# Fitting an antibody to ribosome-binding factor A

An aspartate on one helix of ribosome-binding factor A sat at the centre of this binding site, with side chains from both antibody chains gathered around its carboxylate. The target came from a bacterium of the candidate division Zixibacteria, and the binder was an antibody Fv. All the structures and binding effects described here were predicted by computer, and none was measured in a laboratory.

Target sequence: MKSFSRIDRLASQIKRTLSKLIINDPELPEGMIISITDVELTKDLRYGKVFYSVLGDDVMRDKASLYFEHQTKYLRMETASQIRVKFIPELKYLYDNSIERGQRINQLLDQIKHDRQQGTDQYSE

Starting antibody: VH: EVQLVESGGGLVQPGGSLRLSCAASGFTISSSIIHWVRQAPGKGLEWVARINAYIDDTRYADSVKGRFTISADTSKNTAYLQMNSLRAEDTAVYYCARTDTRDYYGYLILDYWGQGTLVTVSS VL: DIQMTQSPSSLSASVGDRVTITCRASQDIGGSRPNNLAWYQQKPGKAPKLLIYWASYLQSGVPSRFSGSGSGTDFTLTISSLQPEDFATYYCQQSSSYPFTFGQGTKVEIK

The two are predicted to dock like this:
């Protein structure tokens, strides 16, 4: 029980620390905006998945992957230093497709809301 | 030495299927973007698809969406192009080419190419 | 999709001549350094070979007689002193957006 709470706390610390490190990283390409959306850790704390989104198209996603490949060692070491732990999990960076799905669903819901409002106005008065 | 070797080309009837392989050596495909580019006989170059194995993501040209599937097997250091519902206009030499994702300036160049494999779609 | 238009489609030149090939993009493909443009050489029966990346940077092992220039929508490849081994078809390619697109090619023939 306590180890699961510790895993959740470490994941949250990693998420916050990575977000701060990336936005302040001088190696981040100009105009690139990366959001860390989730961190999932293995129970033995040896490995972690870092889910992210990037503003832009498929080319921008590929460019973000170049950034993470280049900076993965730096980000891991600096995260460990700022959290003040001896080791953090080895991190793998994965694009988060769920934001695109959520945006599409929201667009559909907005269209349904607009259609209902338009139809209601037509008949109600 | 970086090398890409395509295989699996041949003669196939329209509506048929074929799987191309792109075997990589001298680098790992898990740190790469692998592209397929084709060239119809006597014609120019057409980008077909790419897989970014680092982020596990794929992208296709409109002309092949829904018919072609790009994939990778990192344990074999090999990328694949599964081609279904083949048409005569898919006849081409198919090249694989790479972008090294460790080049952090973010410029997606095709720095190494294989020698190509011929796909002929004919009755 | 970004269209890439090369000119000329073919040319004939003598050894030692200066050759210039142009490539025009249908929209701006490089708003910052470096540009999203590459040049490839393809000899008959062979795969394309990267010559120039980011519009003007020479790939390792490419002779210094090759150079690239341009930005935005207009780009050039120059061969300062044409050699017999330079007969080939040359392609420009943009990497600003998917699908990546190539010029139609320029065939260079040696007299």
């Amino acid at each position: 029980m306590k180890s699961f709470s510790r895993i959740d706390r470490l994941a949250s610390q990693i998420k916050r620390t990575l977000s701060k490190l990336i936005i302040n990283d001088p190696e981040l390409p100009e105009g690139m905006i990366i959001s860390i959306t989730d961190v999932e850790l293995t129970k033995d704390l040896r490995y972690g998945k870092v889910f992210y989104s990037v503003l832009g198209d498929d080319v921008m996603r590929d460019k973000a992957s170049l950034y993470f490949e280049h900076q993965t060692k730096y980000l891991r070491m600096e995260t460990a230093s700022q959290i003040r732990v001896k080791f953090i999990p080895e991190l793998k960076y994965l694009y988060d497709n769920s934001i695109e799905r959520g945006q599409r669903i929201n667009q559909l819901l907005d269209q349904i809301k607009h259609d209902r409002q338009q139809g209601t106005d037509q008949y109600s008065e | 030495e970086v090398q890409l070797v395509e295989s699996g080309g041949g003669l196939v009837q329209p509506g048929g299927s074929l799987r191309l392989s792109c075997a990589a050596s001298g680098f790992t495909i898990s740190s790469s973007i692998i592209h397929w580019v084709r060239q119809a006989p006597g014609k120019g170059l057409e980008w077909v698809a790419r897989i970014n194995a680092y982020i596990d993501d794929t992208r296709y040209a409109d002309s092949v969406k829904g018919r072609f599937t790009i994939s990778a097997d990192t344990s074999k250091n090999t990328a694949y192009l599964q081609m279904n519902s083949l048409r005569a206009e898919d006849t081409a030499v198919y090249y694989c080419a790479r972008t090294d994702t460790r080049d952090y300036y973010g410029y997606l160049i095709l720095d190494y190419w294989g020698q190509g494999t011929l796909v002929t779609v004919s009755s | 999709d970004i269209q890439m238009t090369q000119s000329p489609s073919s040319l004939s030149a003598s050894v030692g001549d200066r050759v210039t090939i142009t490539c025009r993009a249908s929209q701006d493909i490089g708003g910052s350094r470096p540009n999203n443009l590459a040049w490839y050489q393809q000899k008959p029966g062979k795969a394309p070979k990267l010559l120039i990346y980011w519009a003007s940077y020479l790939q390792s092992g490419v002779p210094s007689r090759f150079s690239g220039s341009g930005s935005g929508t207009d780009f050039t490849l120059t061969i300062s002193s044409l050699q017999p081994e330079d007969f080939a078809t040359y392609y420009c390619q943009q990497s600003s957006s998917y699908p990546f697109t190539f010029g139609q090619g320029t065939k260079v023939e040696i007299k």

Residues are numbered sequentially along each chain, not by an antibody numbering scheme. Antibody residues carry a VH or VL label, and the others belong to the target.

The central aspartate was Asp62. In the starting model it formed a salt bridge with VH Arg50, accepted hydrogen bonds from VH Asn52 and VL Tyr98, and lay against VH Ile33 and VH Leu108. A script chose the edits, and each mutant was compared with the parent sequence, meaning the best design up to that point.

## The helical face from Asp58 to Glu69

The first mutant carried VH S31N. In CDR-H1, VH Ser31 had rested against Glu69 and hydrogen-bonded to it. The edit was predicted to be tolerated, with no clear gain, and the parent sequence stayed as it was. The asparagine still touched Glu69 but made no hydrogen bond, which suggested that the bond had contributed little, as is common when water can take a partner's place.

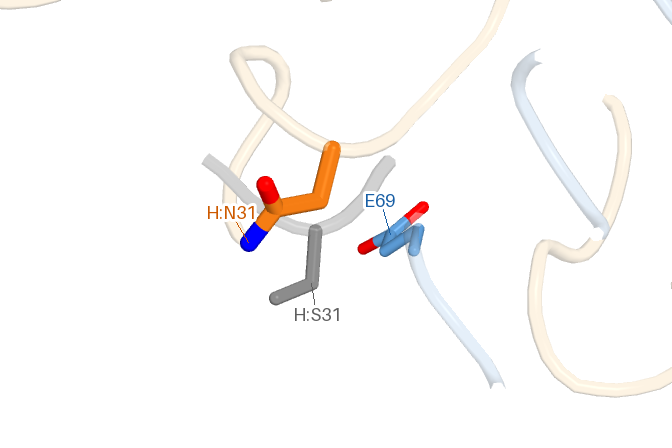
VH S31N beside Glu69, with the old side chain in gray, the new one in orange and the target in blue. These views use one predicted model apiece and draw its polar contacts as dashes; some don't hold up in repeat predictions, and the text doesn't count them.

VL Y98D changed a CDR-L3 tyrosine that lay across Asp58, Val59 and Asp62 and donated a hydrogen bond to Asp62. Predicted affinity decreased sharply, and the edit was dropped. The mutant could not be placed on the target with confidence. Plausibly, it suffered both from losing a broad aromatic surface and from bringing a negative charge up to the target's aspartates.

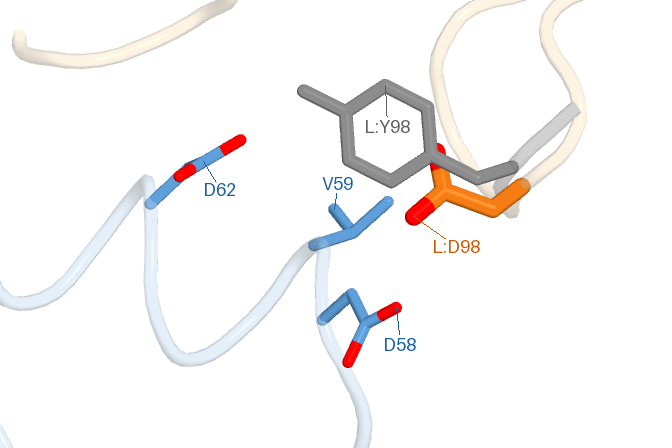
VL Y98D laid onto the parent's pose, with Asp58, Val59 and Asp62.

The next mutant paired VH S31N with VH R59L. The serine had hydrogen-bonded to Glu69, while VH Arg59, in CDR-H2, had leaned on Asp58 and formed a salt bridge with it. This combination was predicted to bind more tightly and became the parent sequence.

VH Asn31 touched Glu69, VH Leu59 kept contact with Asp58, and VH Ile55 now reached Arg61. Because VH S31N alone had made little difference, the leucine was the likelier contributor, though it was never tried by itself. An exposed salt bridge may barely repay the cost of stripping water from its charges, so giving one up need not hurt.

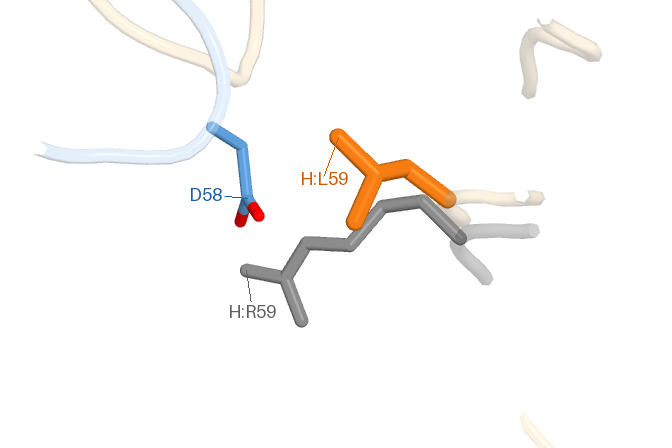
VH R59L next to Asp58.

VH N31P and VH L59R then revisited both positions, where the asparagine had been touching Glu69 and the leucine Asp58. Predicted affinity hardly moved, and neither edit was kept. The proline sat against Glu69 and the arginine restored the salt bridge. VH Tyr54 traded its contact with Glu69 for one with Tyr93, including a backbone hydrogen bond. These changes may have offset one another, but they showed that arginine at VH position 59 was not a liability in every setting.

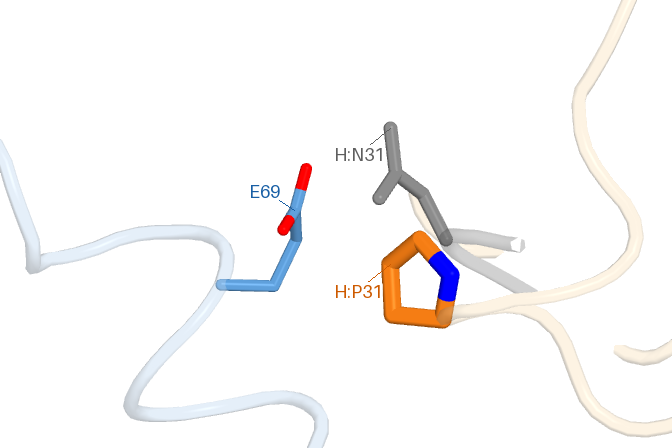
VH N31P next to Glu69.

## CDR-H3 and the Glu27 loop

VH Y104I replaced a tyrosine that had touched Glu27 and His70 in the starting model but held no consistent contact in the current parent sequence. The edit was predicted to be tolerated and was not carried forward. Isoleucine settled against Glu27 and His70, so this spot apparently had room for a branched aliphatic side chain without particularly rewarding it.

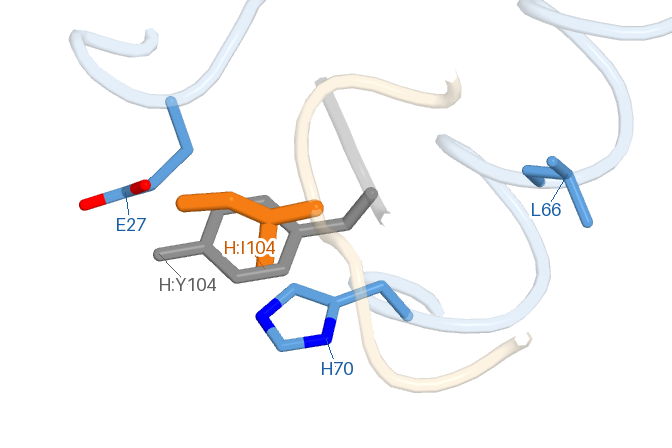
VH Y104I with Glu27, Leu66 and His70.

Another mutant combined VH L59R with VH Y105S. The leucine had rested on Asp58, and VH Tyr105 had hydrogen-bonded to Glu27. The pair was predicted to be damaging and was set aside. Arginine again bridged to Asp58, the serine only grazed Pro29, and VH Ile55 lost touch with Arg61. Serine was probably too short to stand in for the tyrosine, but the cost could not be assigned to either edit alone.

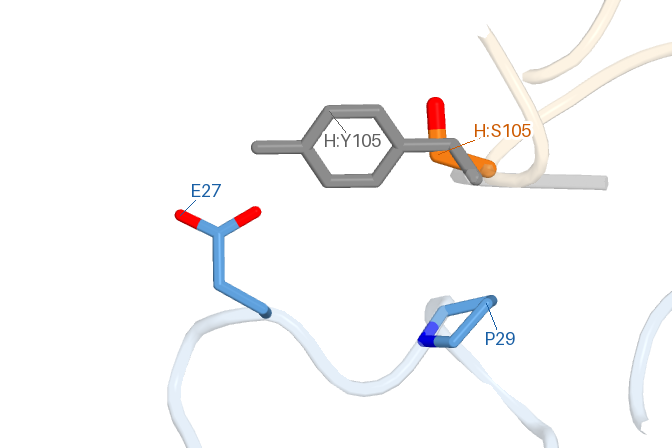
VH Y105S with Glu27 and Pro29.

## The strand edge and the surroundings of Asp62

VH I55Q altered the tip of CDR-H2, where isoleucine had lain against Arg61 and Tyr95. Predicted affinity increased, and this mutant became the new parent sequence.

The glutamine hydrogen-bonded to the target's Tyr52 and to the backbone of Tyr93 and Tyr95, while resting on Leu94. Next door, VH Tyr54 gained contact with Lys92 and a hydrogen bond to the Tyr93 backbone. An exposed strand edge offers unpaired backbone groups, and an amide can both donate and accept hydrogen bonds there, which isoleucine cannot. That match probably outweighed the costs: VH Asn52 lost its bond to Asp62, and VH Asp57 exchanged an unfavorable closeness to Asp58 for one to Asp62.

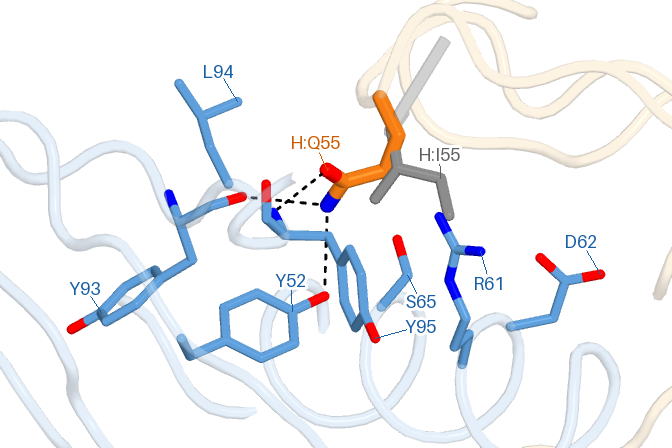
VH I55Q with Tyr52, Arg61, Asp62, Ser65, Tyr93, Leu94 and Tyr95.

VH I33N and VH Q55W arrived together. VH Ile33 had lain against Asp62, and VH Gln55 had bonded to Tyr52 and the strand backbone. The mutant was predicted to bind far more weakly and was discarded. No reliable arrangement of the complex emerged. Losing nonpolar cover beside Asp62 or losing the amide at the strand could each have mattered, and this mutant could not distinguish them.

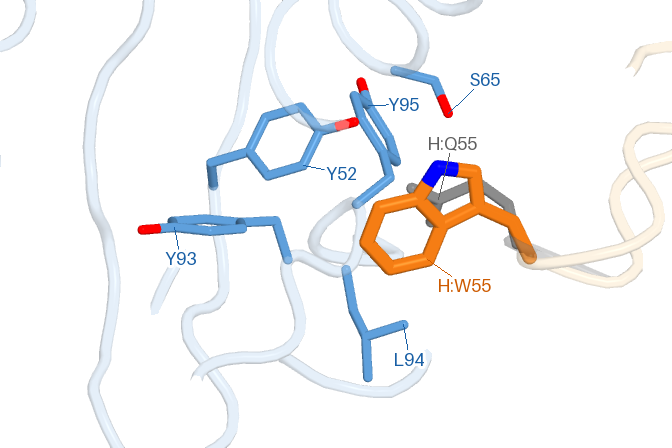
VH Q55W laid onto the parent's pose, with Tyr52, Ser65, Tyr93, Leu94 and Tyr95.

VH R50H changed the CDR-H2 arginine that formed the salt bridge with Asp62. The edit was predicted to be severely damaging, so the arginine stayed. Histidine still hydrogen-bonded to Asp62, but the charge pairing was gone, as was a separate salt bridge between VL Arg33 and Glu30. Histidine is shorter and mostly uncharged at neutral pH. A carboxylate as enclosed as Asp62 probably needed a full positive partner more than Asp58 did.

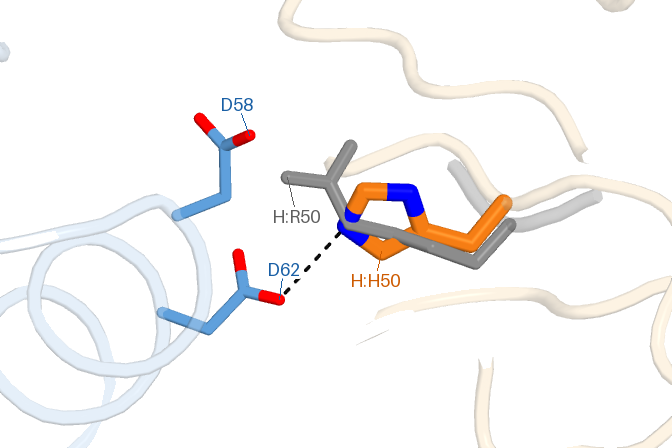
VH R50H with Asp58 and Asp62.

VH Q55W was then tried alone, again replacing the glutamine that had engaged Tyr52, Tyr93, Leu94 and Tyr95. Predicted affinity decreased steeply, and the parent sequence was retained. Tryptophan lay against Ser65 and Tyr95 but made none of the glutamine's hydrogen bonds. VH Tyr54 also left Lys92, and VH Tyr104 lost a hydrogen bond to the Glu27 backbone. Given the results for isoleucine and glutamine, this position seemed to reward a slim polar group over hydrophobic bulk. Tryptophan could account for the earlier double mutant's decline, leaving the effect of VH I33N unknown.

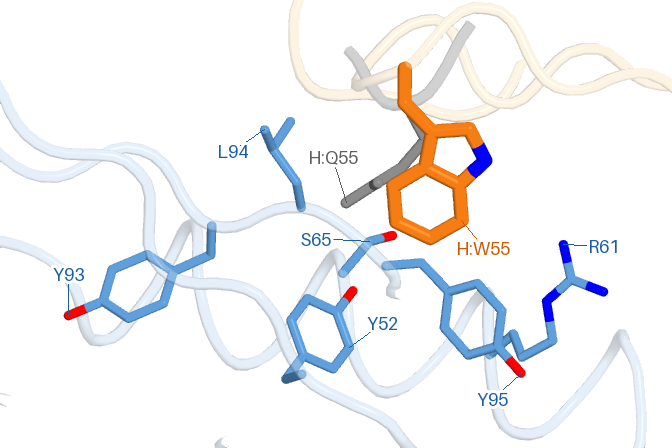
VH Q55W with Tyr52, Arg61, Ser65, Tyr93, Leu94 and Tyr95.

## The margins of the site

VH T99S removed a methyl group at the base of CDR-H3, where threonine had only brushed Leu66. This mutant was predicted to bind more weakly and was not kept. Serine brushed Leu66 too, so direct contact did not explain the loss. Farther along the loop, however, VH Tyr104 lost a hydrogen bond to Glu27 and its contact with His70, hinting that the branched threonine helped hold CDR-H3 in shape.

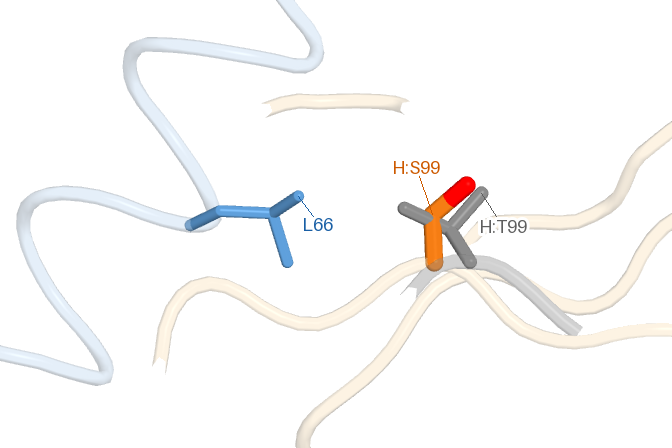
VH T99S near Leu66.

VH L59S put a small polar residue where leucine had rested on Asp58. It was predicted to be tolerated, and the parent sequence remained unchanged. The serine hydrogen-bonded to Asp58. VH Arg50 pressed against Asp62 but also came near the like-charged Arg61, and VL Arg33 lost its bridge to Glu30. Gains and losses may have balanced, and the position evidently did not require a hydrophobic side chain.

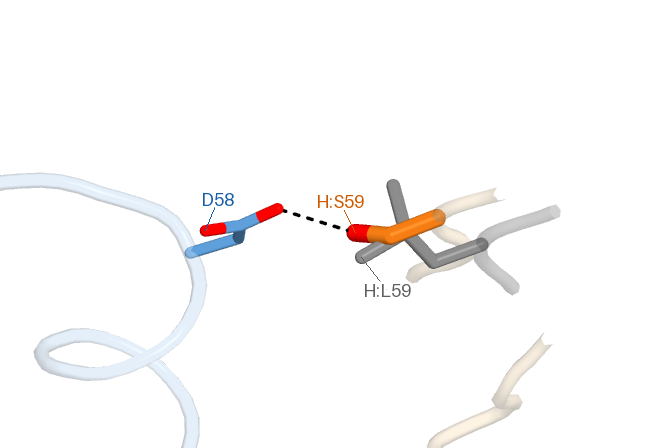
VH L59S next to Asp58.

In CDR-L3, VL S97I replaced a serine that had made only glancing contact with the target's Asp57 and Val59. A large decrease in affinity was predicted, and the edit was rejected. The model found no convincing pose, so the cause remained uncertain. A bulky, branched side chain may have crowded the helix or displaced the neighboring VL Tyr98.

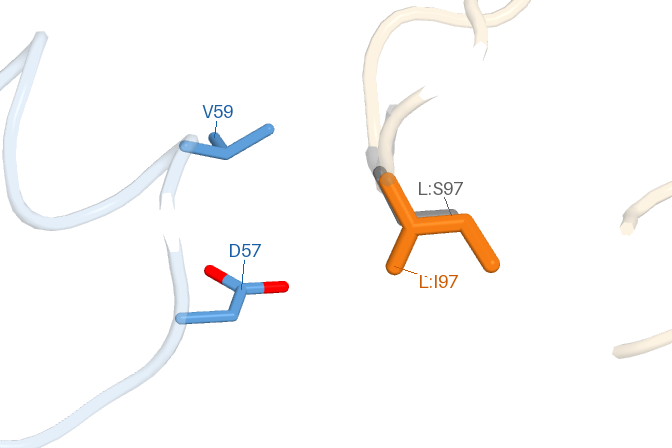
VL S97I laid onto the parent's pose, with the target's Asp57 and Val59.

VL N36D introduced a negative charge in CDR-L1, where asparagine had just reached Lys63. Predicted affinity was essentially unchanged, and the edit was not adopted. The aspartate formed a salt bridge with Lys63, while VH Tyr104 lost its bond to the Glu27 backbone. The new charge pair may have been too exposed to add much, or its benefit may have been cancelled by that loss.

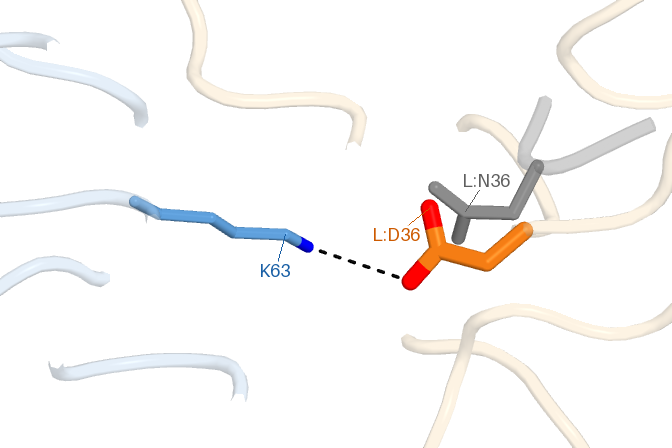
VL N36D next to Lys63.

## The assembled interface

The best design carried VH S31N, VH I55Q and VH R59L. It was predicted to bind much more tightly than the starting antibody, although confidence in its modelled interface was only moderate.

Final antibody: VH: EVQLVESGGGLVQPGGSLRLSCAASGFTISNSIIHWVRQAPGKGLEWVARINAYQDDTLYADSVKGRFTISADTSKNTAYLQMNSLRAEDTAVYYCARTDTRDYYGYLILDYWGQGTLVTVSS VL: DIQMTQSPSSLSASVGDRVTITCRASQDIGGSRPNNLAWYQQKPGKAPKLLIYWASYLQSGVPSRFSGSGSGTDFTLTISSLQPEDFATYYCQQSSSYPFTFGQGTKVEIK

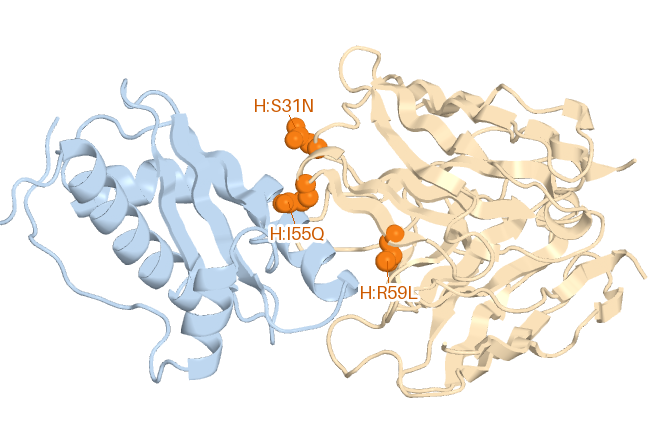
The final complex, with the target in pale blue, the antibody in pale orange and the side chains that differ from the start as orange spheres.

## What this target wants

The predictions favored a full positive charge at VH position 50 to pair with Asp62, and a tyrosine at VL position 98 to cover Asp58, Val59 and Asp62. At the strand from Tyr93 to Tyr95, they favored an amide that could bond to the backbone, supplied by VH Gln55. VH Ile33 and VH Leu108 provided nonpolar cover around Asp62, though neither was tested alone.

Lightly touching positions mattered too: the predictions preferred threonine to serine at VH position 99, and serine to isoleucine at VL position 97. VH positions 31, 59 and 104 were more forgiving, and salt bridges to Asp58 or Lys63 brought no clear predicted benefit. The changes to avoid, by these calculations, were an acid facing the helix aspartates, a neutral replacement for the arginine at Asp62, and hydrophobic bulk at the strand edge or beside VL Tyr98.